# Mutating a nanobody against a cyanobacterial FeS-binding protein

The target is an FeS-binding protein from Cyanobacteriota, or possibly one domain of it. The site consists of one face of a helix and the neighbouring loops, and the binder is a 126-residue nanobody (VHH).

Target sequence: MSTIVYVCTTCASTWQNGKKVGTSGGEILLATLEAENGTTNLTIKPVNCMSACSHACCVAFAAPGKYSYIFGDLHPEVAGDILDCARTYDTKTDGMIGWNERPEALKKTLIARLPAL

Starting nanobody: QVQLVESGGGLVQAGGSLRLSCAASGNYSRVYVVGWYRQTPGSQRELVATILIIEDKDAGNTNYVDSVKGRFTISGDNAKNTVYLQMSSLKPEDTAVYYCNLETMLRGARYVYSYWGQGTQVTVSS

Predicted complex (target, then binder):
């Protein structure tokens, strides 16, 4: 019933000798979304790798019976726009968000839209 | 280029307090993470505390290593572009060089940039 915002926590990682070092861009985005989501009922959920690292950072919107959206090329600074867009998604019975209903940061950053299961 | 300048270290007796400061300057994002780390000779640098900074908002999430919870407080002052570590109830085992770290993702980057200060010595005598 509730909307889940998945956040890829491995996006924008730095690697040395095959090991992740430091904080990833996805981890910064996750923390920012959690800090700004303090007044909403959206569920922010970390995930490992959505195979879209070339489009860091990535988030996805999902809910039962709704279309799912995957966005990439998102900077942690746009966390507020991500949450606004997720709130709009939450109001839609089928999850469909019109292009004009998306914040500018989320208009050209859509990677994929998948039908409901 | 980001520059970090730590200050506030020194010698203090056990049970005392110190306040470390980390002043940041240079080009970076309005969303970043500042951490305090410490290191003793022969050991790896260990995390002490982190704070998420979002300019023009109250500071975000803080995290602490268990050994300092309840004794240390990390905070930010966005107007001064400075992060503080208030250390209380200091113990001899808190003796270390304390380093400030700033991590940020620049626009268009595929990874997080990490910047370090030069460190400030904290010595807690019994």
């Amino acid at each position: 019933m509730s909307t889940i915002v998945y956040v890829c926590t491995t996006c924008a990682s730095t690697w040395q000798n095959g090991k992740k070092v430091g904080t990833s861009g996805g981890e910064i985005l996750l923390a920012t979304l959690e800090a700004e989501n303090g007044t909403t009922n959206l569920t922010i959920k970390p995930v490992n790798c959505m195979s879209a690292c070339s489009h860091a950072c990535c988030v996805a919107f999902a809910a039962p019976g709704k279309y799912s959206y995957i966005f990439g090329d998102l900077h942690p600074e746009v966390a507020g726009d991500i949450l606004d867009c997720a709130r709009t998604y939450d109001t839609k019975t089928d999850g469909m968000i019109g292009w004009n209903e998306r914040p500018e940061a989320l208009k050209k950053t859509l990677i994929a839209r998948l039908p409901a299961l | 280029q980001v520059q970090l300048v730590e200050s506030g270290g020194g010698l203090v007796q056990a049970g005392g307090s110190l306040r470390l400061s980390c002043a940041a300057s240079g080009n970076y994002s309005r969303v970043y993470v500042v951490g305090w780390y410490r290191q003793t000779p022969g050991s790896q640098r260990e995390l002490v505390a982190t704070i998420l900074i979002i300019e023009d908002k109250d500071a975000g999430n803080t995290n602490y290593v268990d050994s300092v919870k309840g004794r240390f407080t990390i905070s930010g002052d966005n107007a001064k572009n400075t992060v503080y570590l208030q250390m209380s109830s200091l113990k001899p085992e808190d003796t270390a060089v304390y380093y400030c770290n700033l991590e940020t993702m620049l626009r268009g980057a595929r990874y997080v940039y990490s910047y370090w200060g030069q460190g400030t010595q904290v010595t807690v005598s019994s």

Residues are numbered sequentially along each chain, without an antibody numbering scheme. The structures are predictions, and every statement about binding is computed from them rather than measured.

The target's helix presents Ile28, Ala31, Thr32 and Glu36. The loop leading into it carries Thr23 and Ser24, and another loop carries His75, Pro76 and Glu77. In the starting model, the nanobody's CDR2 lies along the helix, CDR1 spans from the helix to Glu77, and CDR3 reaches both loops. Each variant is made from the working design, meaning the best so far, and compared with it.

## 1. E103K

The E103K form of the binder is predicted to grip the target less tightly. Glu103, in CDR3, rests against the target's Thr23 and hydrogen-bonds to its side chain and backbone. Lysine loses those bonds and only grazes Thr23 and Ile28. A carboxylate accepts hydrogen bonds, whereas a charged lysine can only donate them, so the mutation probably removes the partner this loop needs. Glu103 stays.

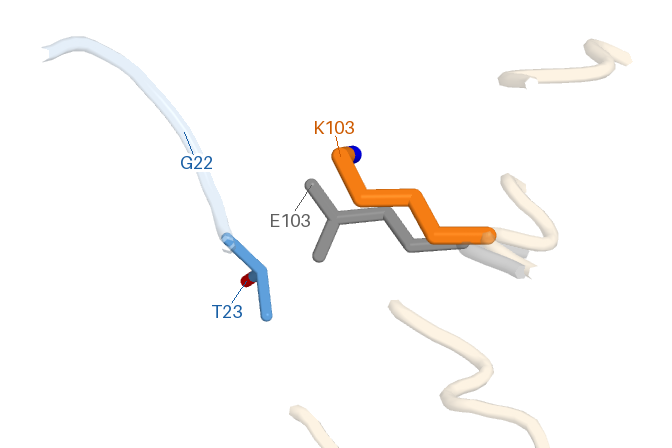
E103K beside the target's Gly22 and Thr23, with the old side chain in gray, the new one in orange and target residues in blue. Dashes in these pictures mark polar contacts in a single prediction; some don't hold up in repeat predictions, and the text doesn't count them.

## 2. Y111I

For Y111I, the predicted outcome is essentially no change in affinity. Tyr111 of CDR3 makes only glancing contact with the target's Ala12, Ser13 and Thr14, and isoleucine does the same. Neither the ring nor its hydroxyl seems to contribute much at this edge of the interface. The working design keeps its tyrosine.

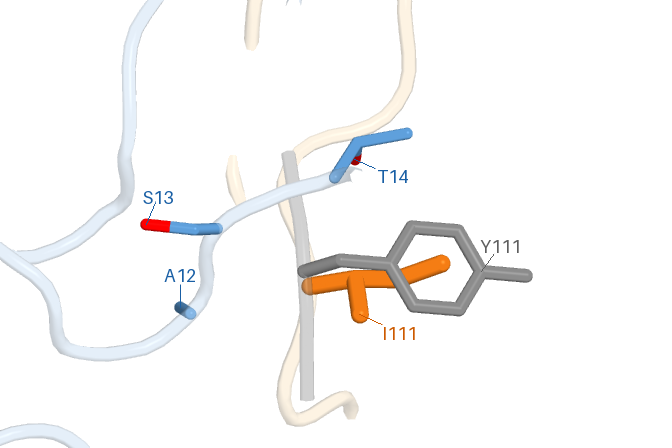
Y111I with the target's Ala12, Ser13 and Thr14.

## 3. V112Y

The V112Y variant is one to drop, as it is predicted to bind far worse. Val112, the next residue along CDR3, fits against the target's Thr23, Ser24 and Ile28, where the loop enters the helix. With tyrosine the complex cannot be modelled reliably, so there are no new contacts to inspect. The likely explanation is that a space suited to valine cannot take an aromatic ring.

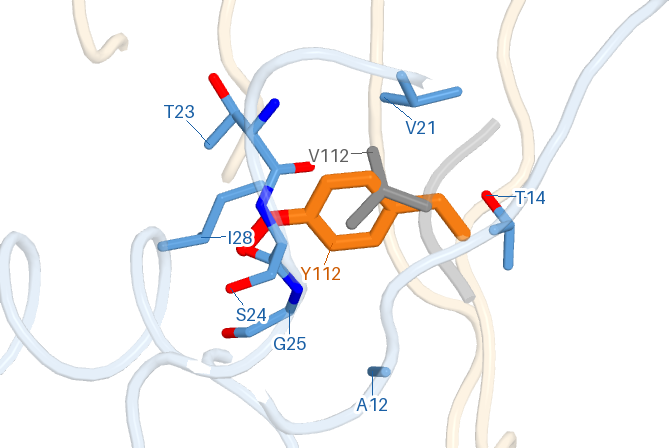
V112Y among target residues including Thr23, Ser24, Gly25 and Ile28.

## 4. R30D

If R30D is introduced, binding is expected to suffer. Arg30, in CDR1, lies against the target's Glu77, a positive side chain beside a negative one. Aspartate stays in contact and makes a backbone hydrogen bond to Glu77, while the binder's Arg107 also settles against that glutamate. But the mutation brings like charges close together, and their repulsion probably outweighs the added contacts. Arg30 is retained.

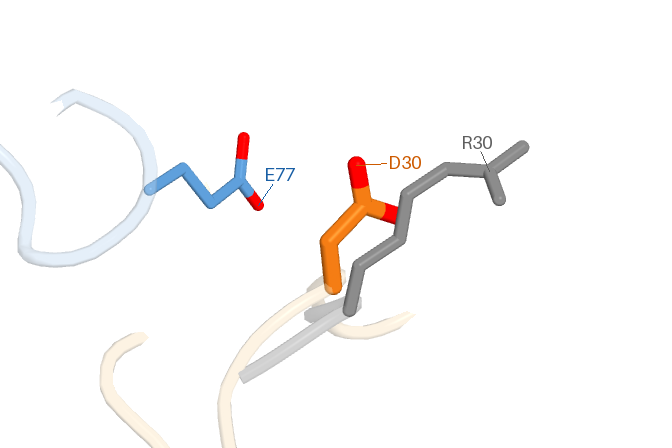
R30D next to the target's Glu77.

## 5. S29D

With S29D, the binder's predicted grip on the target loosens. Ser29 of CDR1 hydrogen-bonds to the target's Glu77 in the working design, and the aspartate version gives no trustworthy arrangement of the complex. Replacing a hydroxyl with a carboxylate would remove a donor and put negative charge near Glu77, plausibly the same difficulty as with R30D. The mutation is set aside.

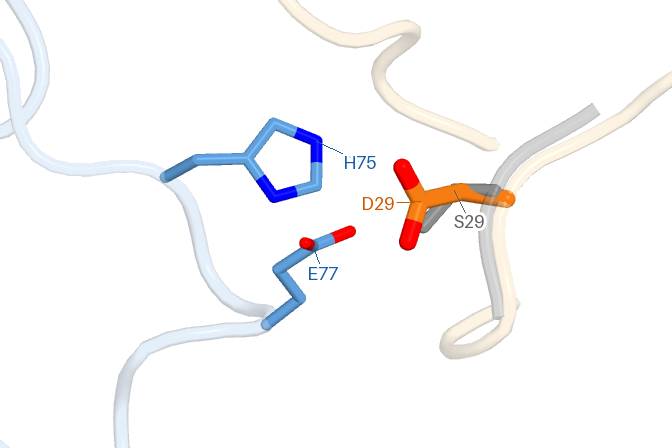
S29D with the target's His75 and Glu77.

## 6. E103N

For E103N, the computed outcome is a loss of affinity. Asparagine still leans on the target's Thr23 but makes none of the glutamate's hydrogen bonds. Other binder contacts go too: Lys57 no longer packs against the target's Glu36, Met105 leaves Ala12, and Arg110 loses its hydrogen bond to the Ser54 backbone.

Asparagine can accept hydrogen bonds, but it is shorter than glutamate and neutral. Together with E103K, this suggests that glutamate's reach and charge help anchor CDR3. The working design is still the starting sequence.

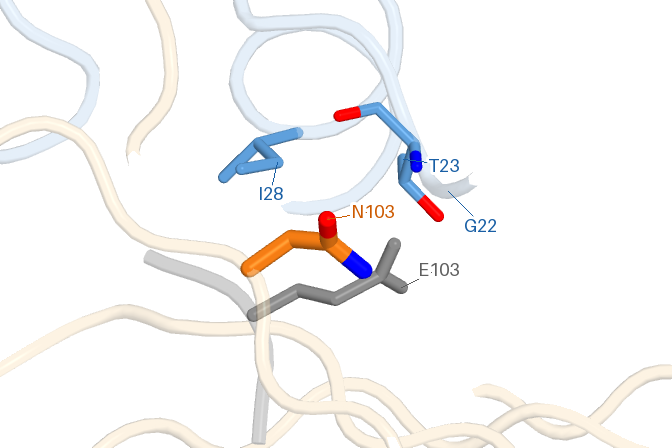
E103N near the target's Gly22, Thr23 and Ile28.

## 7. R107I

The R107I variant is a keeper, predicted to bind the target better. Arg107, in CDR3, forms a salt bridge with the target's Glu77. Isoleucine gives that up and instead nestles against both His75 and Glu77. Elsewhere, the binder's Val33 gains contact with the target's Ile28, and Met105 with Gly25.

A surface salt bridge often yields little net energy, because both charges must shed water and the long arginine must lose mobility. A compact hydrophobic side chain may be worth more here, and it seems to seat the binder more closely. R107I enters the working design.

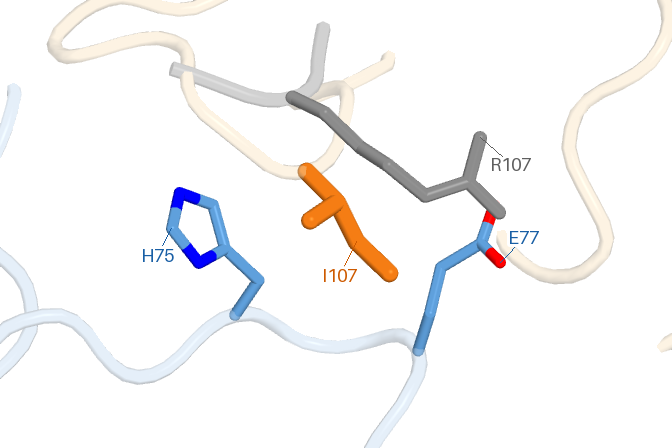
R107I alongside the target's His75 and Glu77.

## 8. V112R

If V112R is introduced, predicted binding is severely impaired. In the current working design, Val112 sits against the target's Ser24 and Ile28. With arginine, the binder cannot be placed on the target with any certainty. Tyrosine and arginine differ chemically but are both much larger than valine, so crowding is the simplest inference for both. Val112 stays.

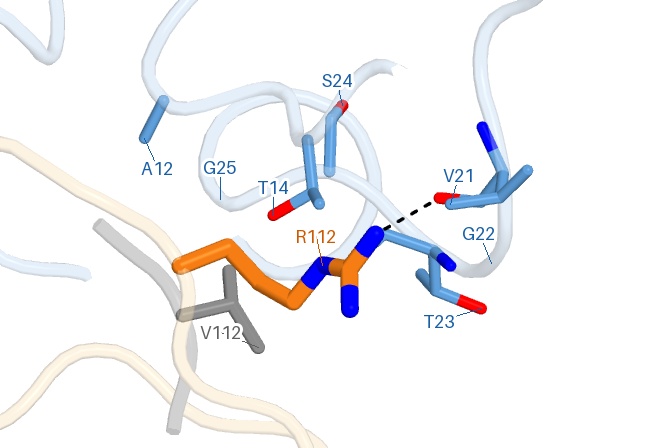
V112R with the target's Ala12, Thr14 and the stretch from Val21 to Gly25.

## 9. L106P

The L106P form is modelled as holding the target more tightly. Leu106 of CDR3 only brushes the target's His75, and proline only brushes His75 and Glu77, so direct contacts do not explain the gain. Proline restricts the backbone, and here it falls between Met105 and Ile107, which both engage the target. It may steady the loop in a shape that presents them well. L106P is carried forward with R107I.

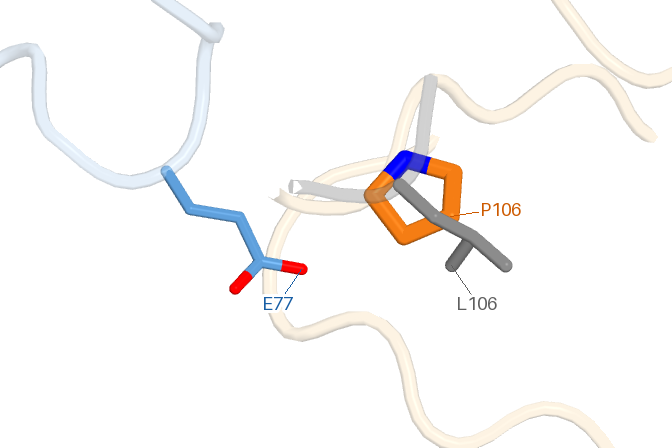
L106P and the target's Glu77.

## 10. L52S

For L52S, the prediction is a fall in affinity. Leu52, in CDR2, covers Ala31 on the target's helix, whereas serine hardly reaches it. An alanine on a helix face offers a small nonpolar patch that leucine can shield from water. A short, polar side chain presumably leaves that patch poorly covered. Leu52 is kept.

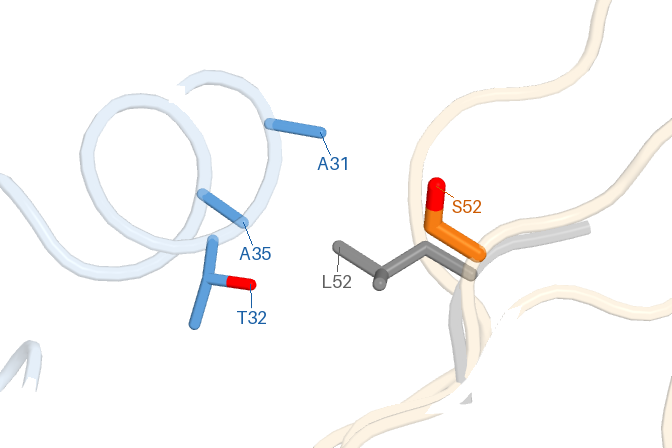
L52S with the target's Ala31, Thr32 and Ala35.

## 11. I107W

The I107W variant is dropped, with weaker predicted binding. Tryptophan keeps isoleucine's contacts with the target's His75 and Glu77 and adds a hydrogen bond to Glu77, but the rest of the interface shifts. The binder's Lys57 gains a salt bridge to the target's Glu36, while Arg30 loses the one it has by now formed there. The binder's Met105 trades its packing against His75 for a backbone hydrogen bond, and Val31 comes away from the target's Pro76.

The large ring appears to be accommodated at the expense of the surrounding fit, which the new polar contacts do not repay. Ile107 remains.

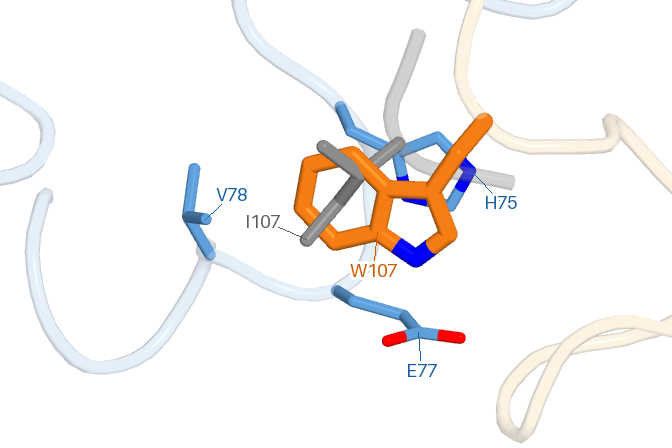
I107W beside the target's His75, Glu77 and Val78.

## 12. S29I

If S29I is introduced, binding is expected to stay about the same. In the working design, Ser29 no longer makes its original hydrogen bond and only skims the target's Glu77. Isoleucine finds no consistent contact with the target, so there seems to be little to lose and nothing gained. The mutation is not adopted.

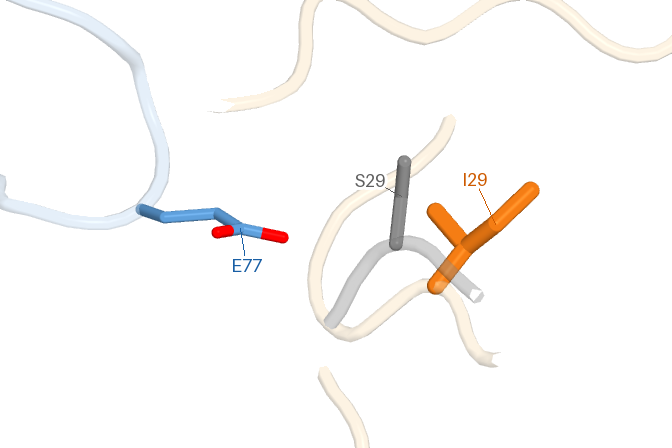
S29I shown with the target's Glu77.

## 13. S29G

The S29G form is predicted to grip the target about as tightly as the working design. Glycine, like serine, has only marginal contact with the target's Glu77. Since both enlarging and removing the side chain are tolerated, it appears dispensable at this stage. That fits a charge penalty for S29D, although aspartate was tried while serine still had a hydrogen bond to lose. Ser29 stays.

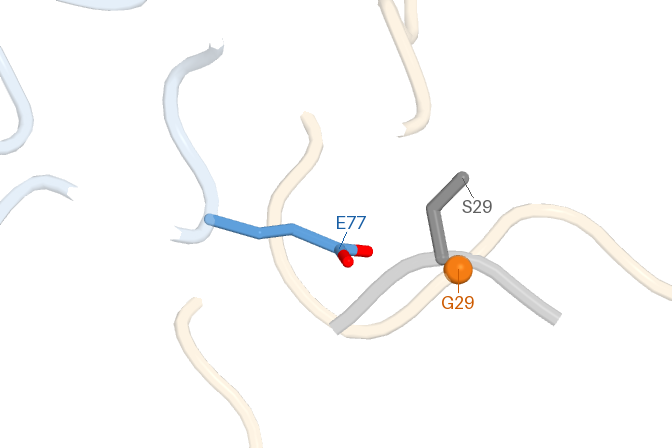
S29G shown with the target's Glu77.

## 14. V33L

For V33L, the predicted outcome is a gain of affinity. Val33, in CDR1, contacts the target's Ile28, while leucine lies against Thr23 instead. Leucine keeps the nonpolar character and reaches a little farther. It may fill the space better beside the threonine that the binder's Glu103 holds, with Val112 still covering Ile28. V33L joins the working design.

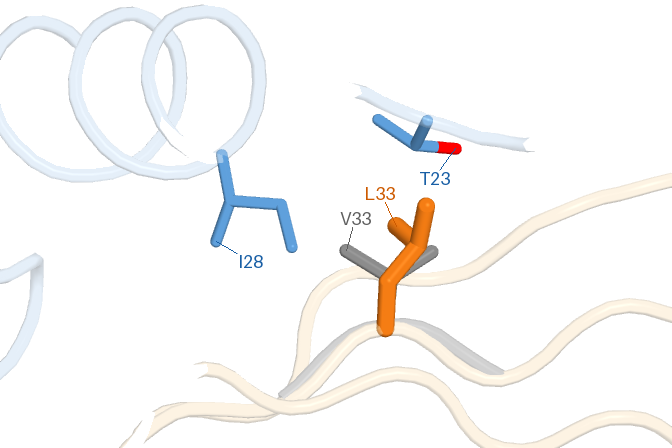
V33L with the target's Thr23 and Ile28.

## 15. L52P

The L52P variant is discarded, as its predicted binding is far worse. Leu52 rests on the target's Ala31, and with proline no dependable model of the complex emerges. Serine's smaller penalty suggests that more is at stake than the side-chain contact. Proline lacks a backbone NH and allows few backbone angles, so it may distort the start of CDR2, even though that restriction seems to suit position 106.

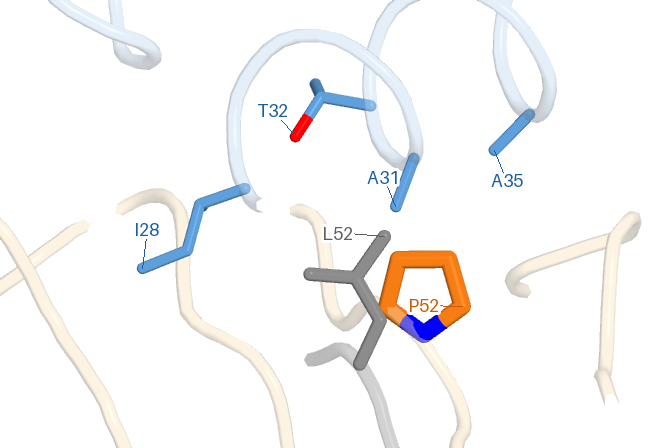
L52P with the target's Ile28, Ala31, Thr32 and Ala35.

## The final design

The best design overall is V33L/L106P/R107I. It is predicted to bind far better than the starting nanobody, although confidence in its modelled interface is only moderate.

Final sequence: QVQLVESGGGLVQAGGSLRLSCAASGNYSRVYLVGWYRQTPGSQRELVATILIIEDKDAGNTNYVDSVKGRFTISGDNAKNTVYLQMSSLKPEDTAVYYCNLETMPIGARYVYSYWGQGTQVTVSS

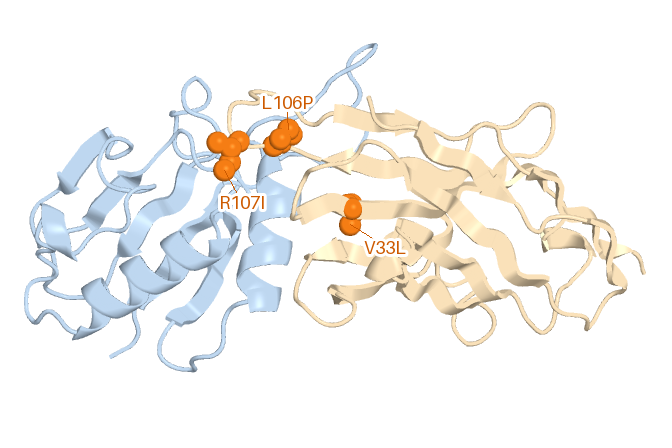
The whole final complex, with the target in pale blue, the binder in pale orange and the V33L/L106P/R107I side chains as orange spheres.

## What this target wants from a binder

Around the target's Thr23, the predictions favor glutamate at binder position 103 for hydrogen bonding, leucine at 33 for packing, and a small valine at 112 against Ser24 and Ile28. Along the helix they favor leucine at 52 over Ala31. The binder's Val31 and Ile54 add nonpolar contact with Thr32, though neither is varied here.

At the target's His75 to Glu77 loop, they favor a compact hydrophobic residue, isoleucine, at 107, preceded by proline at 106. In the final model, the binder's Gly108 and Ala109 make backbone hydrogen bonds to His75, and the untested Met105 sits among the target's Ala12, Gly25, Cys57, His75 and Pro76. Arginine at 30 suits the acidic side of the site, forming a salt bridge with Glu36 and hydrogen bonds with Glu77. Positions 29 and 111 tolerate the uncharged replacements tried.

The predictions argue against acidic residues at 29 or 30, lysine or asparagine at 103, tryptophan at 107 and serine at 52. They argue most strongly against bulky side chains at 112 and proline at 52.